# Side-chain replacements in a minibinder against procollagen-proline 3-dioxygenase

The surface this binder covers on procollagen-proline 3-dioxygenase from Gammaproteobacteria has two neighbouring parts. One is a loop presenting arginine, leucine, proline and phenylalanine, followed by a tryptophan on a strand. The other is a helical stretch bearing tryptophans and arginines.

The target sequence, which may be one domain of the enzyme, is: MSQTDADNATTLLDSELPYRMLAENFLSPQESAQLLEFADEHSIVGDGYHGNPHPHTPHETFAGYSLDGRQGNTTVAGHLLTLEVMNRARLMVKKHFRLPFLWLEYGHLVVREATGAGAEAEAEEYSHPWHYDNQAGSIKYRSHTAILYLNDGFEGGLTRFKETDFGPFREFTPEAGKLVAFSVAENAHAVSKLRSGRRYVLNMWFSTHWKRWRNNRKIFRPL

The starting minibinder, 64 residues long, is: MKIKKFKSREDVYKYLKERYPKVTKKEVNDYLDFVKEIKDGEAKDFLSESGFSEEEIKELIKNI

The predicted pose of the binder on its target:
């Protein structure tokens, strides 16, 4: 069987709104496995949250590996694969949303593990409450976000998008190698409570603003 | 000899607007101001990473 099947594995699906992109099979199973192994080996508890293992809820442990151009593991195969994957996602998002420019501002491999039990843990609705990715001054230039699922089989941890302020939300089911991308200004989103298992995600934040080109260049330098 | 594509900033705006209908003149001018403010080597890299072809980059640097 030719390499053509692997080259055409990515399937773009029309979003239900013009502000979202959904791509199935964005990663091969081998790429997903390599990134999972890399995340297990190199993630740091509380990474990105000053070492806090519970930045959003006491009922899960948060670990991560920041891709901001300051990491020292630039020759490790898993790091290089992560950079290649983020650039692949950047180009796909740029093309899908018809953007003249798109720069990676920051990437974050994230591992969440459910740890809580009992009535308080069961009553929680969100691992990460409703927010916009550009709602603070330090992140005001973020124009697009991509979320890449590295695994599935965990319970909960679903990405939700508001359809209205008080109405229903749309939920996207995790699937290994699935990429969900969206325009930040139009998409308040949340992560439903992770009930069991481990959730591995590569988060990517992009900007159309020229001030973020140097971030992009710094992060991708090892390539 | 091919017709030069980018003789002015208005040409760059028209080129980008045709492909990206929501782009504004302000955004294009801010982008091009940045190109003029950075060093020549960085400007080539920036334009290439933005998706301009080698021929387009040569014209932009020369005329804009």
């Amino acid at each position: 069987m030719s390499q053509t099947d692997a080259d055409n594995a990515t399937t773009l699906l029309d979003s239900e709104l013009p502000y979202r992109m959904l791509a199935e099979n964005f990663l091969s199973p081998q790429e997903s496995a390599q990134l999972l192994e890399f995340a297990d080996e190199h993630s740091i508890v509380g990474d990105g949250y000053h070492g806090n293992p519970h930045p959003h809820t006491p009922h899960e442990t948060f670990a991560g590996y920041s891709l901001d151009g300051r990491q020292g593991n630039t020759t490790v195969a898993g790091h290089l694969l992560t950079l290649e994957v983020m650039n692949r996602a950047r180009l796909m998002v740029k093309k899908h949303f018809r953007l003249p420019f798109l720069w990676l501002e920051y990437g974050h491999l994230v591992v969440r593990e459910a740890t809580g039990a009992g009535a308080e843990a069961e009553a929680e609705e969100y691992s990460h409450p409703w927010h916009y990715d550009n709602q603070a001054g330090s992140i005001k230039y973020r124009s697009h976000t991509a979320i890449l699922y590295l695994n599935d089989g965990f319970e909960g941890g679903l990405t939700r998008f508001k359809e209205t302020d008080f109405g229903p939300f749309r939920e996207f089911t995790p699937e290994a190698g699935k990429l969900v991308a969206f325009s930040v200004a139009e998409n308040a989103h949340a992560v439903s409570k992770l009930r069991s298992g481990r959730r591995y995600v590569l988060n990517m934040w992009f900007s159309t603003h020229w001030k973020r080109w140097r971030n992009n260049r710094k992060i991708f330098r090892p390539l | 000899m091919k017709i030069k594509k980018f003789k002015s900033r208005e040409d760059v705006y028209k080129y980008l607007k045709e492909r990206y209908p929501k782009v504004t003149k302000k955004e294009v001018n801010d982008y091009l101001d940045f190109v003029k403010e950075i060093k020549d080597g960085e400007a080539k890299d920036f334009l290439s990473e933005s998706g301009f072809s080698e021929e387009e980059i040569k014209e932009l640097i020369k005329n804009i």

Nothing here has been measured: all structures and effects on binding are computed predictions.

In the starting design, binder R19 makes a backbone hydrogen bond to target R98, and binder Y20 lies against R98, L99 and P100 of the target loop. From the binder's second helix, Y31 meets target F101, and F34 meets target W210 and W213. The third helix sets E42, D45, F46, E49 and S50 along target F101, W103, W213, R214 and R217.

Each variant is made from the best design so far, called the template, and compared with it. Throughout, residues numbered up to 64 are the binder's, and those with higher numbers are the target's.

## Y20→L + E49→H

Should Y20→L + E49→H be made, recognition of the target is predicted to deteriorate. In the template, Y20 sits in a binder loop against target R98, L99 and P100, while E49 rests on W103 and hydrogen-bonds to W213. The variant gives up an aromatic ring and a negative charge together. It cannot be placed reliably on the target, and neither replacement can be blamed separately.

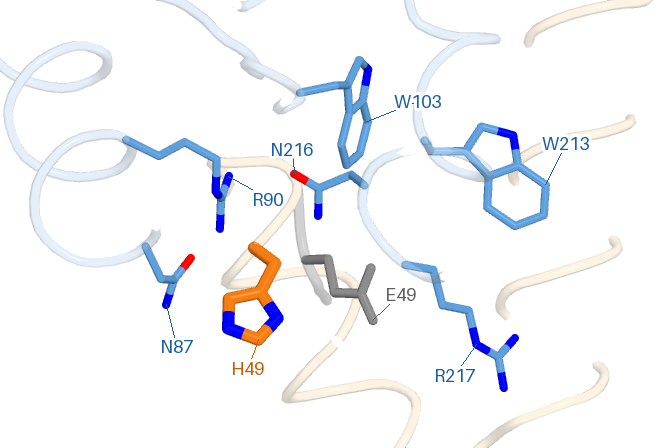
E49→H, with the old side chain in gray, the new one in orange, and target residues including W103, W213 and R217 in blue. In every panel, a dashed line is a polar contact in that particular model; the text goes by what most predictions agree on, which may be fewer bonds.

## F34→Y + F46→A

Relative to the template, F34→Y + F46→A makes a poorer predicted binder. Both phenylalanines lie against target tryptophans, F34 on W210 and W213, and F46 on W103 and W213. Alanine removes a ring from this cluster and tyrosine adds a polar hydroxyl. Either could be costly, but the variant's new contacts are uncertain.

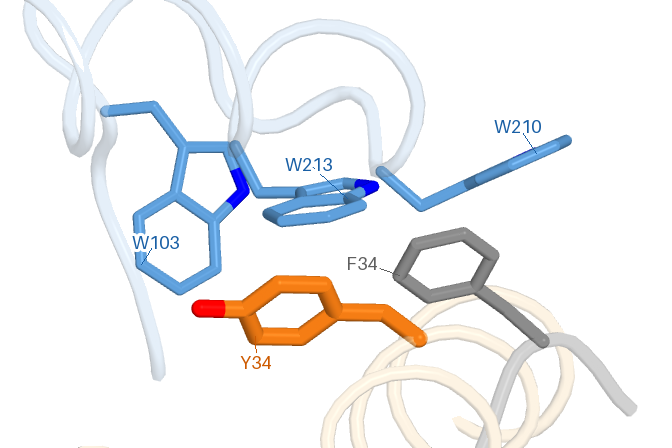
F34→Y beside target W103, W210 and W213.

## E49→R

Against the template, the E49→R variant loses on predicted affinity. The glutamate that touches target W103 and hydrogen-bonds to W213 becomes a longer, positive side chain. No dependable bound structure emerges, though repulsion from nearby target R217 is a reasonable inference. The starting design remains the template.

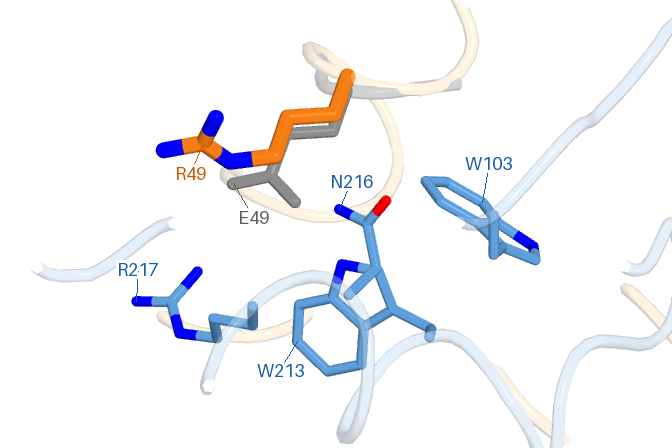
E49→R, overlaid on the template's pose, with target W103, W213, N216 and R217.

## Y31→S + D45→L

The predicted change in binding for Y31→S + D45→L is a large increase. On the third helix, D45 forms a salt bridge with target R217. Leucine gives that up, but stays against R217 and also reaches W213. On the second helix, Y31 rests on target F101, whereas the small serine only grazes F101 and W210. Elsewhere, binder V23 comes into contact with target P100.

Leucine may help by covering tryptophan and the hydrocarbon stem of arginine, and removing the bulky tyrosine may let the binder settle better. Their contributions cannot be separated. Both are carried forward in the new template.

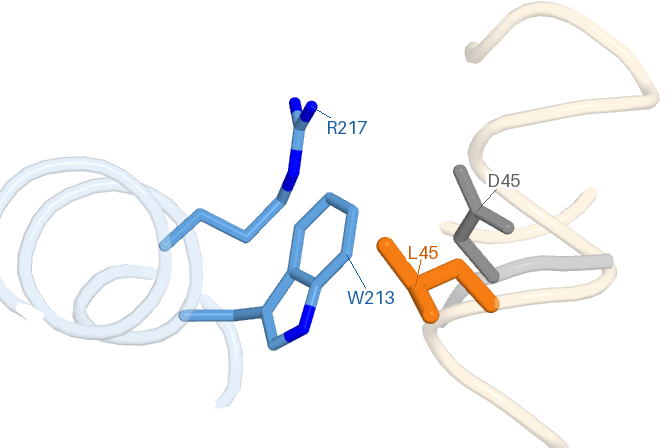
D45→L beside target W213 and R217.

## P21→Q

There is reason to expect that P21→Q makes binding weaker. Proline, in the binder loop, leans on target R98, while glutamine makes a backbone-to-backbone hydrogen bond with it. Binder K22 gains a salt bridge to target E186 and binder E27 meets F101, but L45 loses R217. Proline restricts backbone motion, so a looser loop may cost more than the new contacts return.

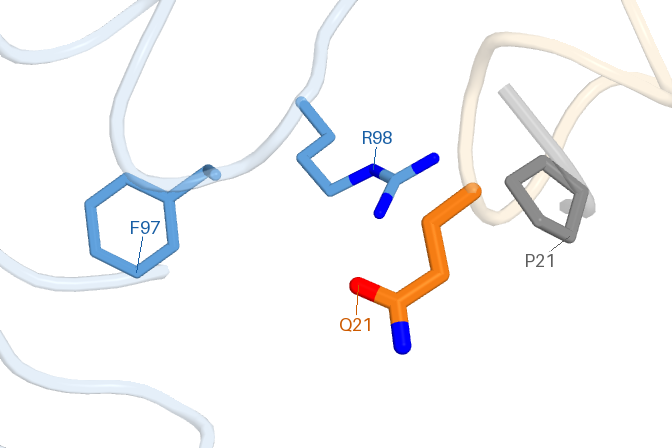
P21→Q beside target F97 and R98.

## E42→K

Relative to the template, E42→K seems, as modelled, to strongly disfavor complex formation. E42, on the third helix, lies against target W213 and forms a salt bridge with R214. Lysine would turn that attraction into repulsion. This is the likely cause, although the variant has no trustworthy placement in which to check it.

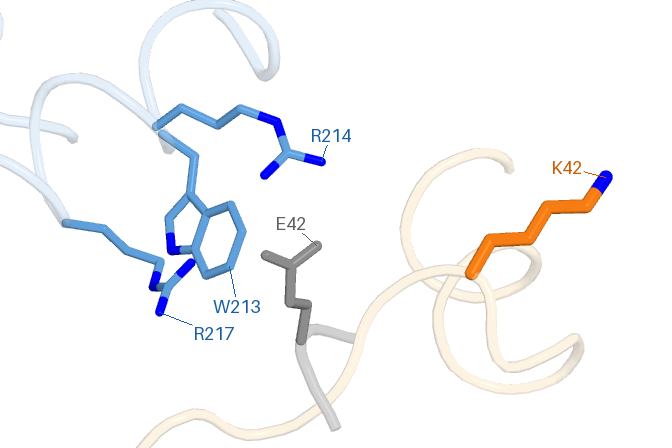
E42→K, overlaid on the template's pose, with target W213, R214 and R217.

## L45→M

Should L45→M be made, recognition of the target is expected to continue essentially unaltered. Methionine keeps leucine's contact with target R217 but loses W213, while binder S50 gains a backbone hydrogen bond to target K94. The position appears to tolerate either nonpolar side chain. The template keeps leucine.

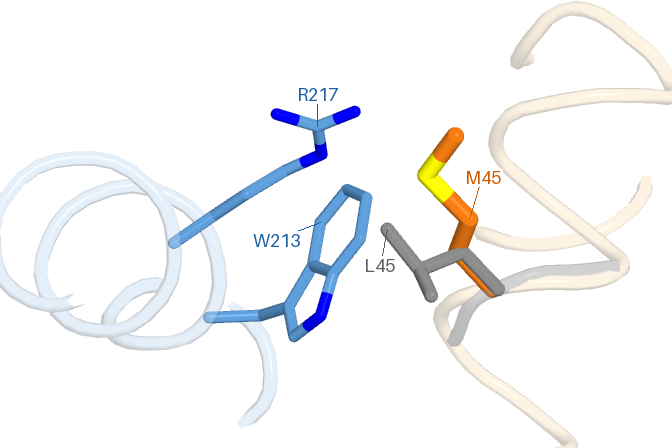
L45→M beside target W213 and R217.

## F34→M

Compared with the template, F34→M makes a far poorer predicted binder. Methionine touches target W210 and W213 just as phenylalanine does, so the contacts alone do not explain the loss. Perhaps a flat, rigid ring fits these tryptophans in a way that a flexible chain cannot.

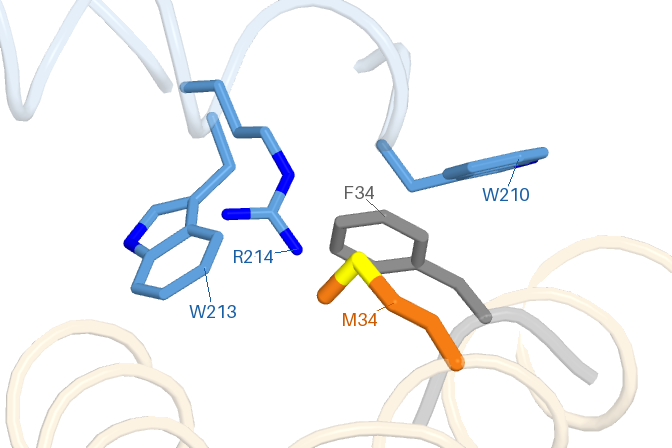
F34→M beside target W210, W213 and R214.

## F34→Y

Against the template, the F34→Y variant, now with no accompanying replacement, loses on computed affinity. Tyrosine keeps the ring against target W210 and W213 and adds a hydrogen bond to R214, but binder L45 comes away from R217. Accommodating the hydroxyl may disturb the neighbouring packing. A new hydrogen bond also need not be a net gain, since both partners must give up bonds to water.

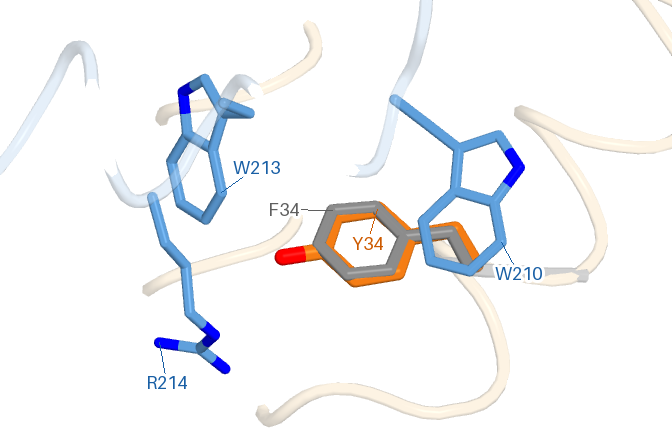
F34→Y beside target W210, W213 and R214.

## Y20→W

For Y20→W, the computed change in binding is a decrease. The larger ring keeps target L99 and P100 and reaches F101 and T208, but leaves R98. Binder L16 gains contact with P100 as V23 loses it, and K22 forms a salt bridge with target E186. Tryptophan seems to rearrange the way the two loops meet, touching more residues without fitting better.

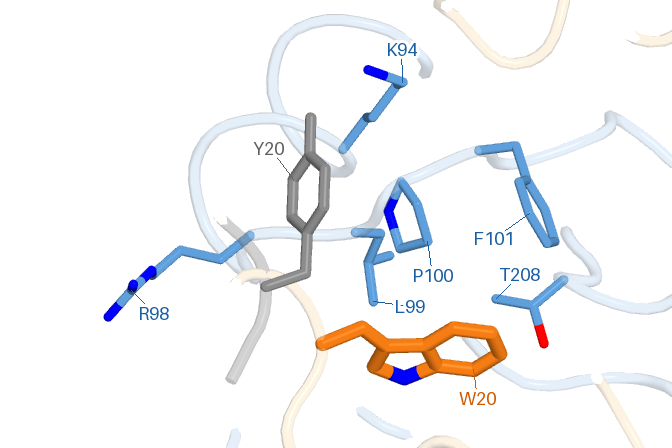
Y20→W with target K94, R98, L99, P100, F101 and T208.

## Y20→F + F46→N

There is reason to expect that Y20→F + F46→N makes binding much weaker. Position 20 loses only its hydroxyl, whereas F46, which in this template nestles among target W103, W210 and W213, becomes small and polar. The second change is chemically more drastic, but the two come together and the bound arrangement is unresolved, so its role remains a suspicion.

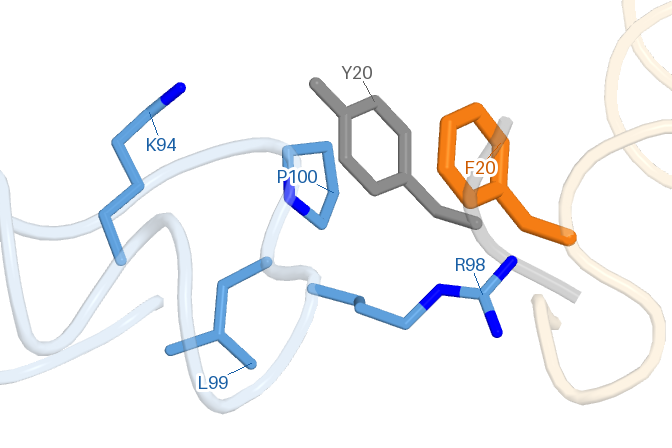
Y20→F, overlaid on the template's pose, with target K94, R98, L99 and P100.

## F34→V + S50→D

Relative to the template, F34→V + S50→D is predicted to strongly disfavor complex formation. Valine removes the ring that meets target W210 and W213, and aspartate puts a charge where S50 touches the nonpolar F101. Both are plausible liabilities, and there is no reliable complex to show what either does.

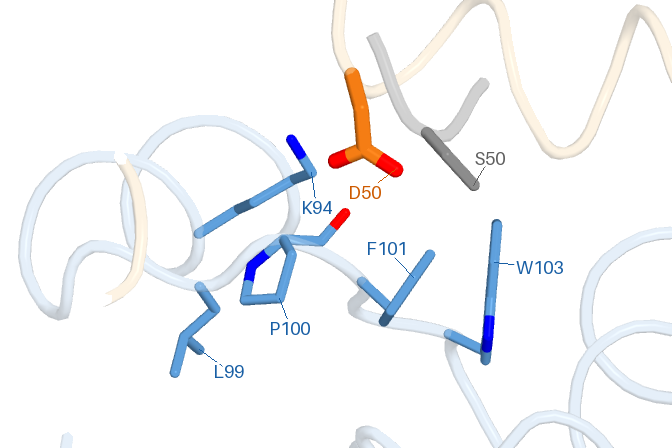
S50→D, overlaid on the template's pose, with target residues including K94, F101 and W103.

## E49→D

Should E49→D be made, recognition of the target is predicted to improve. Aspartate, shorter by a methylene group, keeps the contact with target W103 and the hydrogen bond to W213, and adds a salt bridge to R217. Binder F34 also gains contact with R214.

The shorter chain apparently positions its carboxylate better for R217, the arginine that paired with D45 in the starting design. This reading also fits the loss with E49→R. D49 joins S31 and L45 in the template.

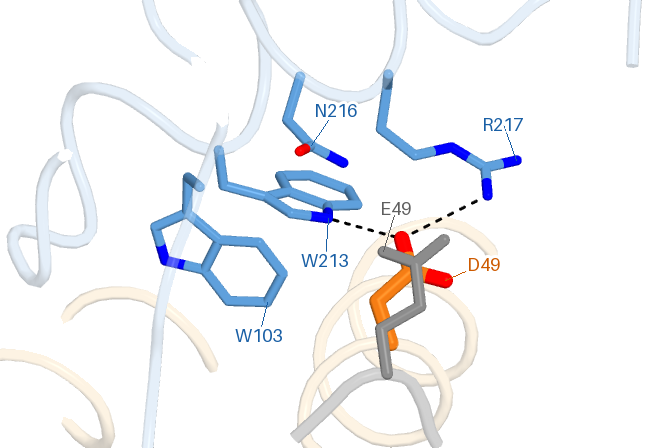
E49→D beside target W103, W213, N216 and R217.

## S50→F

Relative to the new template, S50→F makes a poorer predicted binder. Phenylalanine touches target F101, as serine does, but the surrounding contacts shift. Binder D49 gains a salt bridge to R90 and a backbone hydrogen bond to K94 while losing its hydrogen bond to W213. L45 also leaves W213, and F34 leaves R214. The added bulk may lever the binder away from the target's helical stretch.

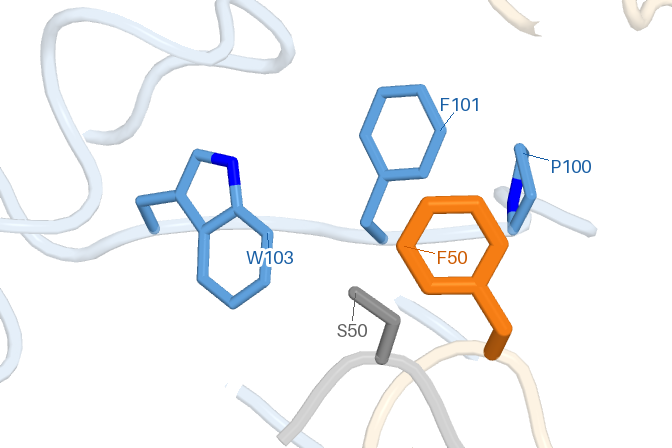
S50→F beside target P100, F101 and W103.

## E27→V + F46→V

Against the template, the E27→V + F46→V variant loses on predicted affinity. E27, on the second helix, only brushes target T208, while valine there rests on H209. V46 keeps W210 and W213 but no longer reaches W103. Binder D30, S31 and F34 gain contacts with target H209, W210 and K211 respectively, as Y20 loses R98 and L45 loses R217. The binder seems to tilt toward its second helix, though which replacement drives this is unknown.

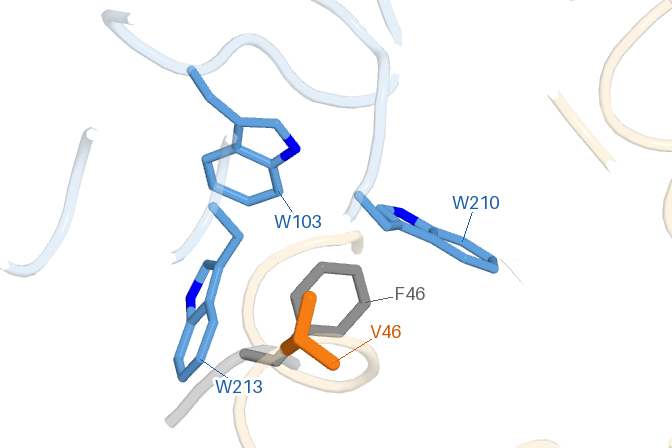
F46→V beside target W103, W210 and W213.

## Y20→Q

The modelled change in binding for Y20→Q is a large decrease. In the current template, Y20 hydrogen-bonds to target K94 and spreads across R98, L99 and P100. Glutamine retains only L99, and a new contact between binder S31 and target F101 does not compensate. Taken with Y20→W, this suggests a site suited to a ring of tyrosine's size.

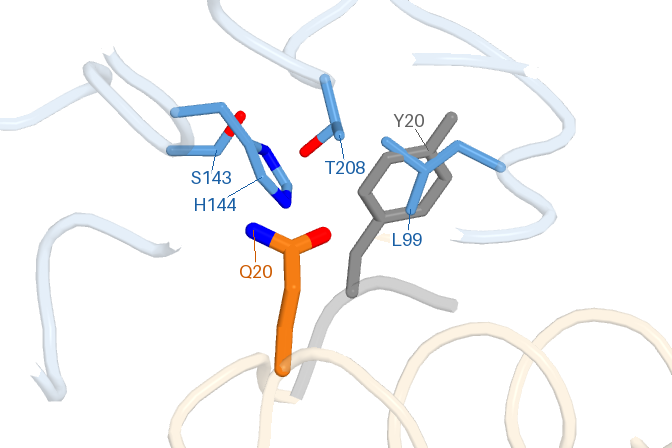
Y20→Q, with the old binder overlaid on the new pose, beside target L99, S143, H144 and T208.

## D49→F

There is reason to expect that D49→F makes binding much weaker. Aspartate's contacts with target W103, W213 and R217 disappear, and the binder adopts a different pose. Phenylalanine lies among target M86, N87, R90, L104 and F220, with a backbone hydrogen bond to N216. The carboxylate probably helps hold the template's orientation, which a nonpolar ring cannot do in the same way.

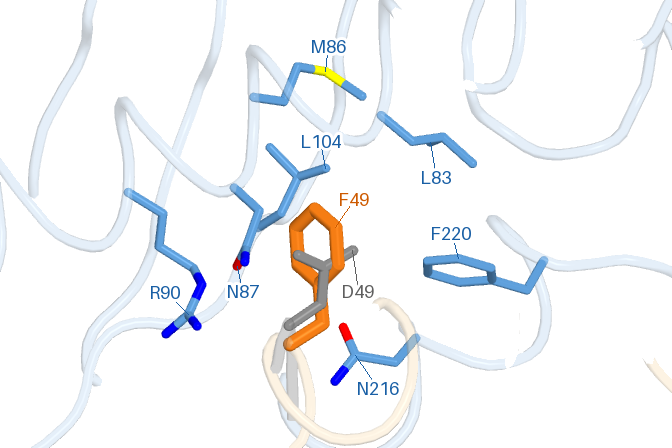
D49→F, with the old binder overlaid on the new pose, among target residues including M86, N87, R90, L104 and F220.

## V23→Q

Relative to the template, V23→Q seems, in the prediction, to favor complex formation. Valine in the binder loop touches only target P100, whereas the longer glutamine extends to L99 and T208 as well. Binder S31 and F46 both gain contact with F101, and D49 gains a backbone hydrogen bond to R90, although F34 loses R214. Glutamine shows no hydrogen bond of its own to the target, so its reach is the likelier benefit. The replacement is kept.

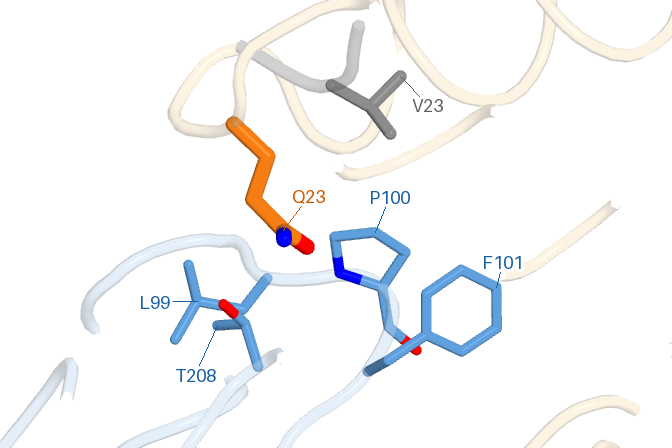
V23→Q beside target L99, P100, F101 and T208.

## The final design: V23→Q + Y31→S + D45→L + E49→D

The best design overall is predicted to bind far better than the starting one, and its interface is modelled with confidence.

Its sequence is: MKIKKFKSREDVYKYLKERYPKQTKKEVNDSLDFVKEIKDGEAKLFLSDSGFSEEEIKELIKNI

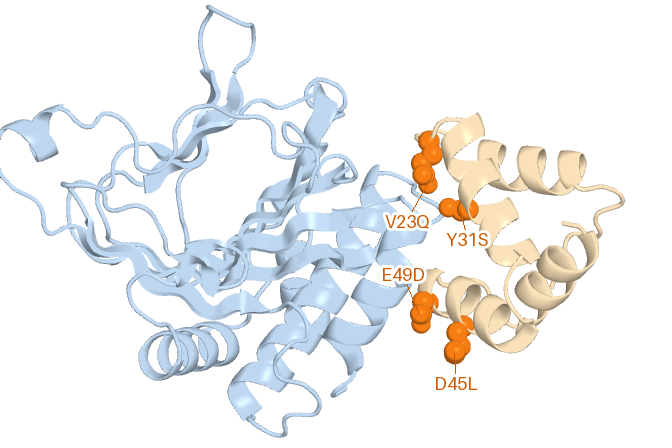
The whole final complex, with the target in pale blue, the binder in pale orange, and the side chains that differ from the start as orange spheres.

## What this target wants from a binder

The predictions favor a nonpolar core against target W103, W210 and W213. Phenylalanine is preferred at binder position 34, over both methionine and tyrosine. It also appears to suit position 46, although every replacement there comes paired with another. At position 45, leucine and methionine serve about equally.

Around that core, the predictions favor acids facing the target's arginines: glutamate at 42 for R214, and aspartate, in preference to glutamate, at 49 for R217. Along the target loop from R98 to F101, they favor tyrosine at 20, proline at 21, glutamine at 23 and a small serine at 50. Serine at 31 is favored jointly with leucine at 45.

The changes to avoid, on these predictions, are positive charge at 42 or 49, a bulky ring at 49 or 50, tryptophan or glutamine at 20, and loss of the core rings. Several variants gain a hydrogen bond or salt bridge and still fare worse, so a new contact should always be weighed against the packing it displaces.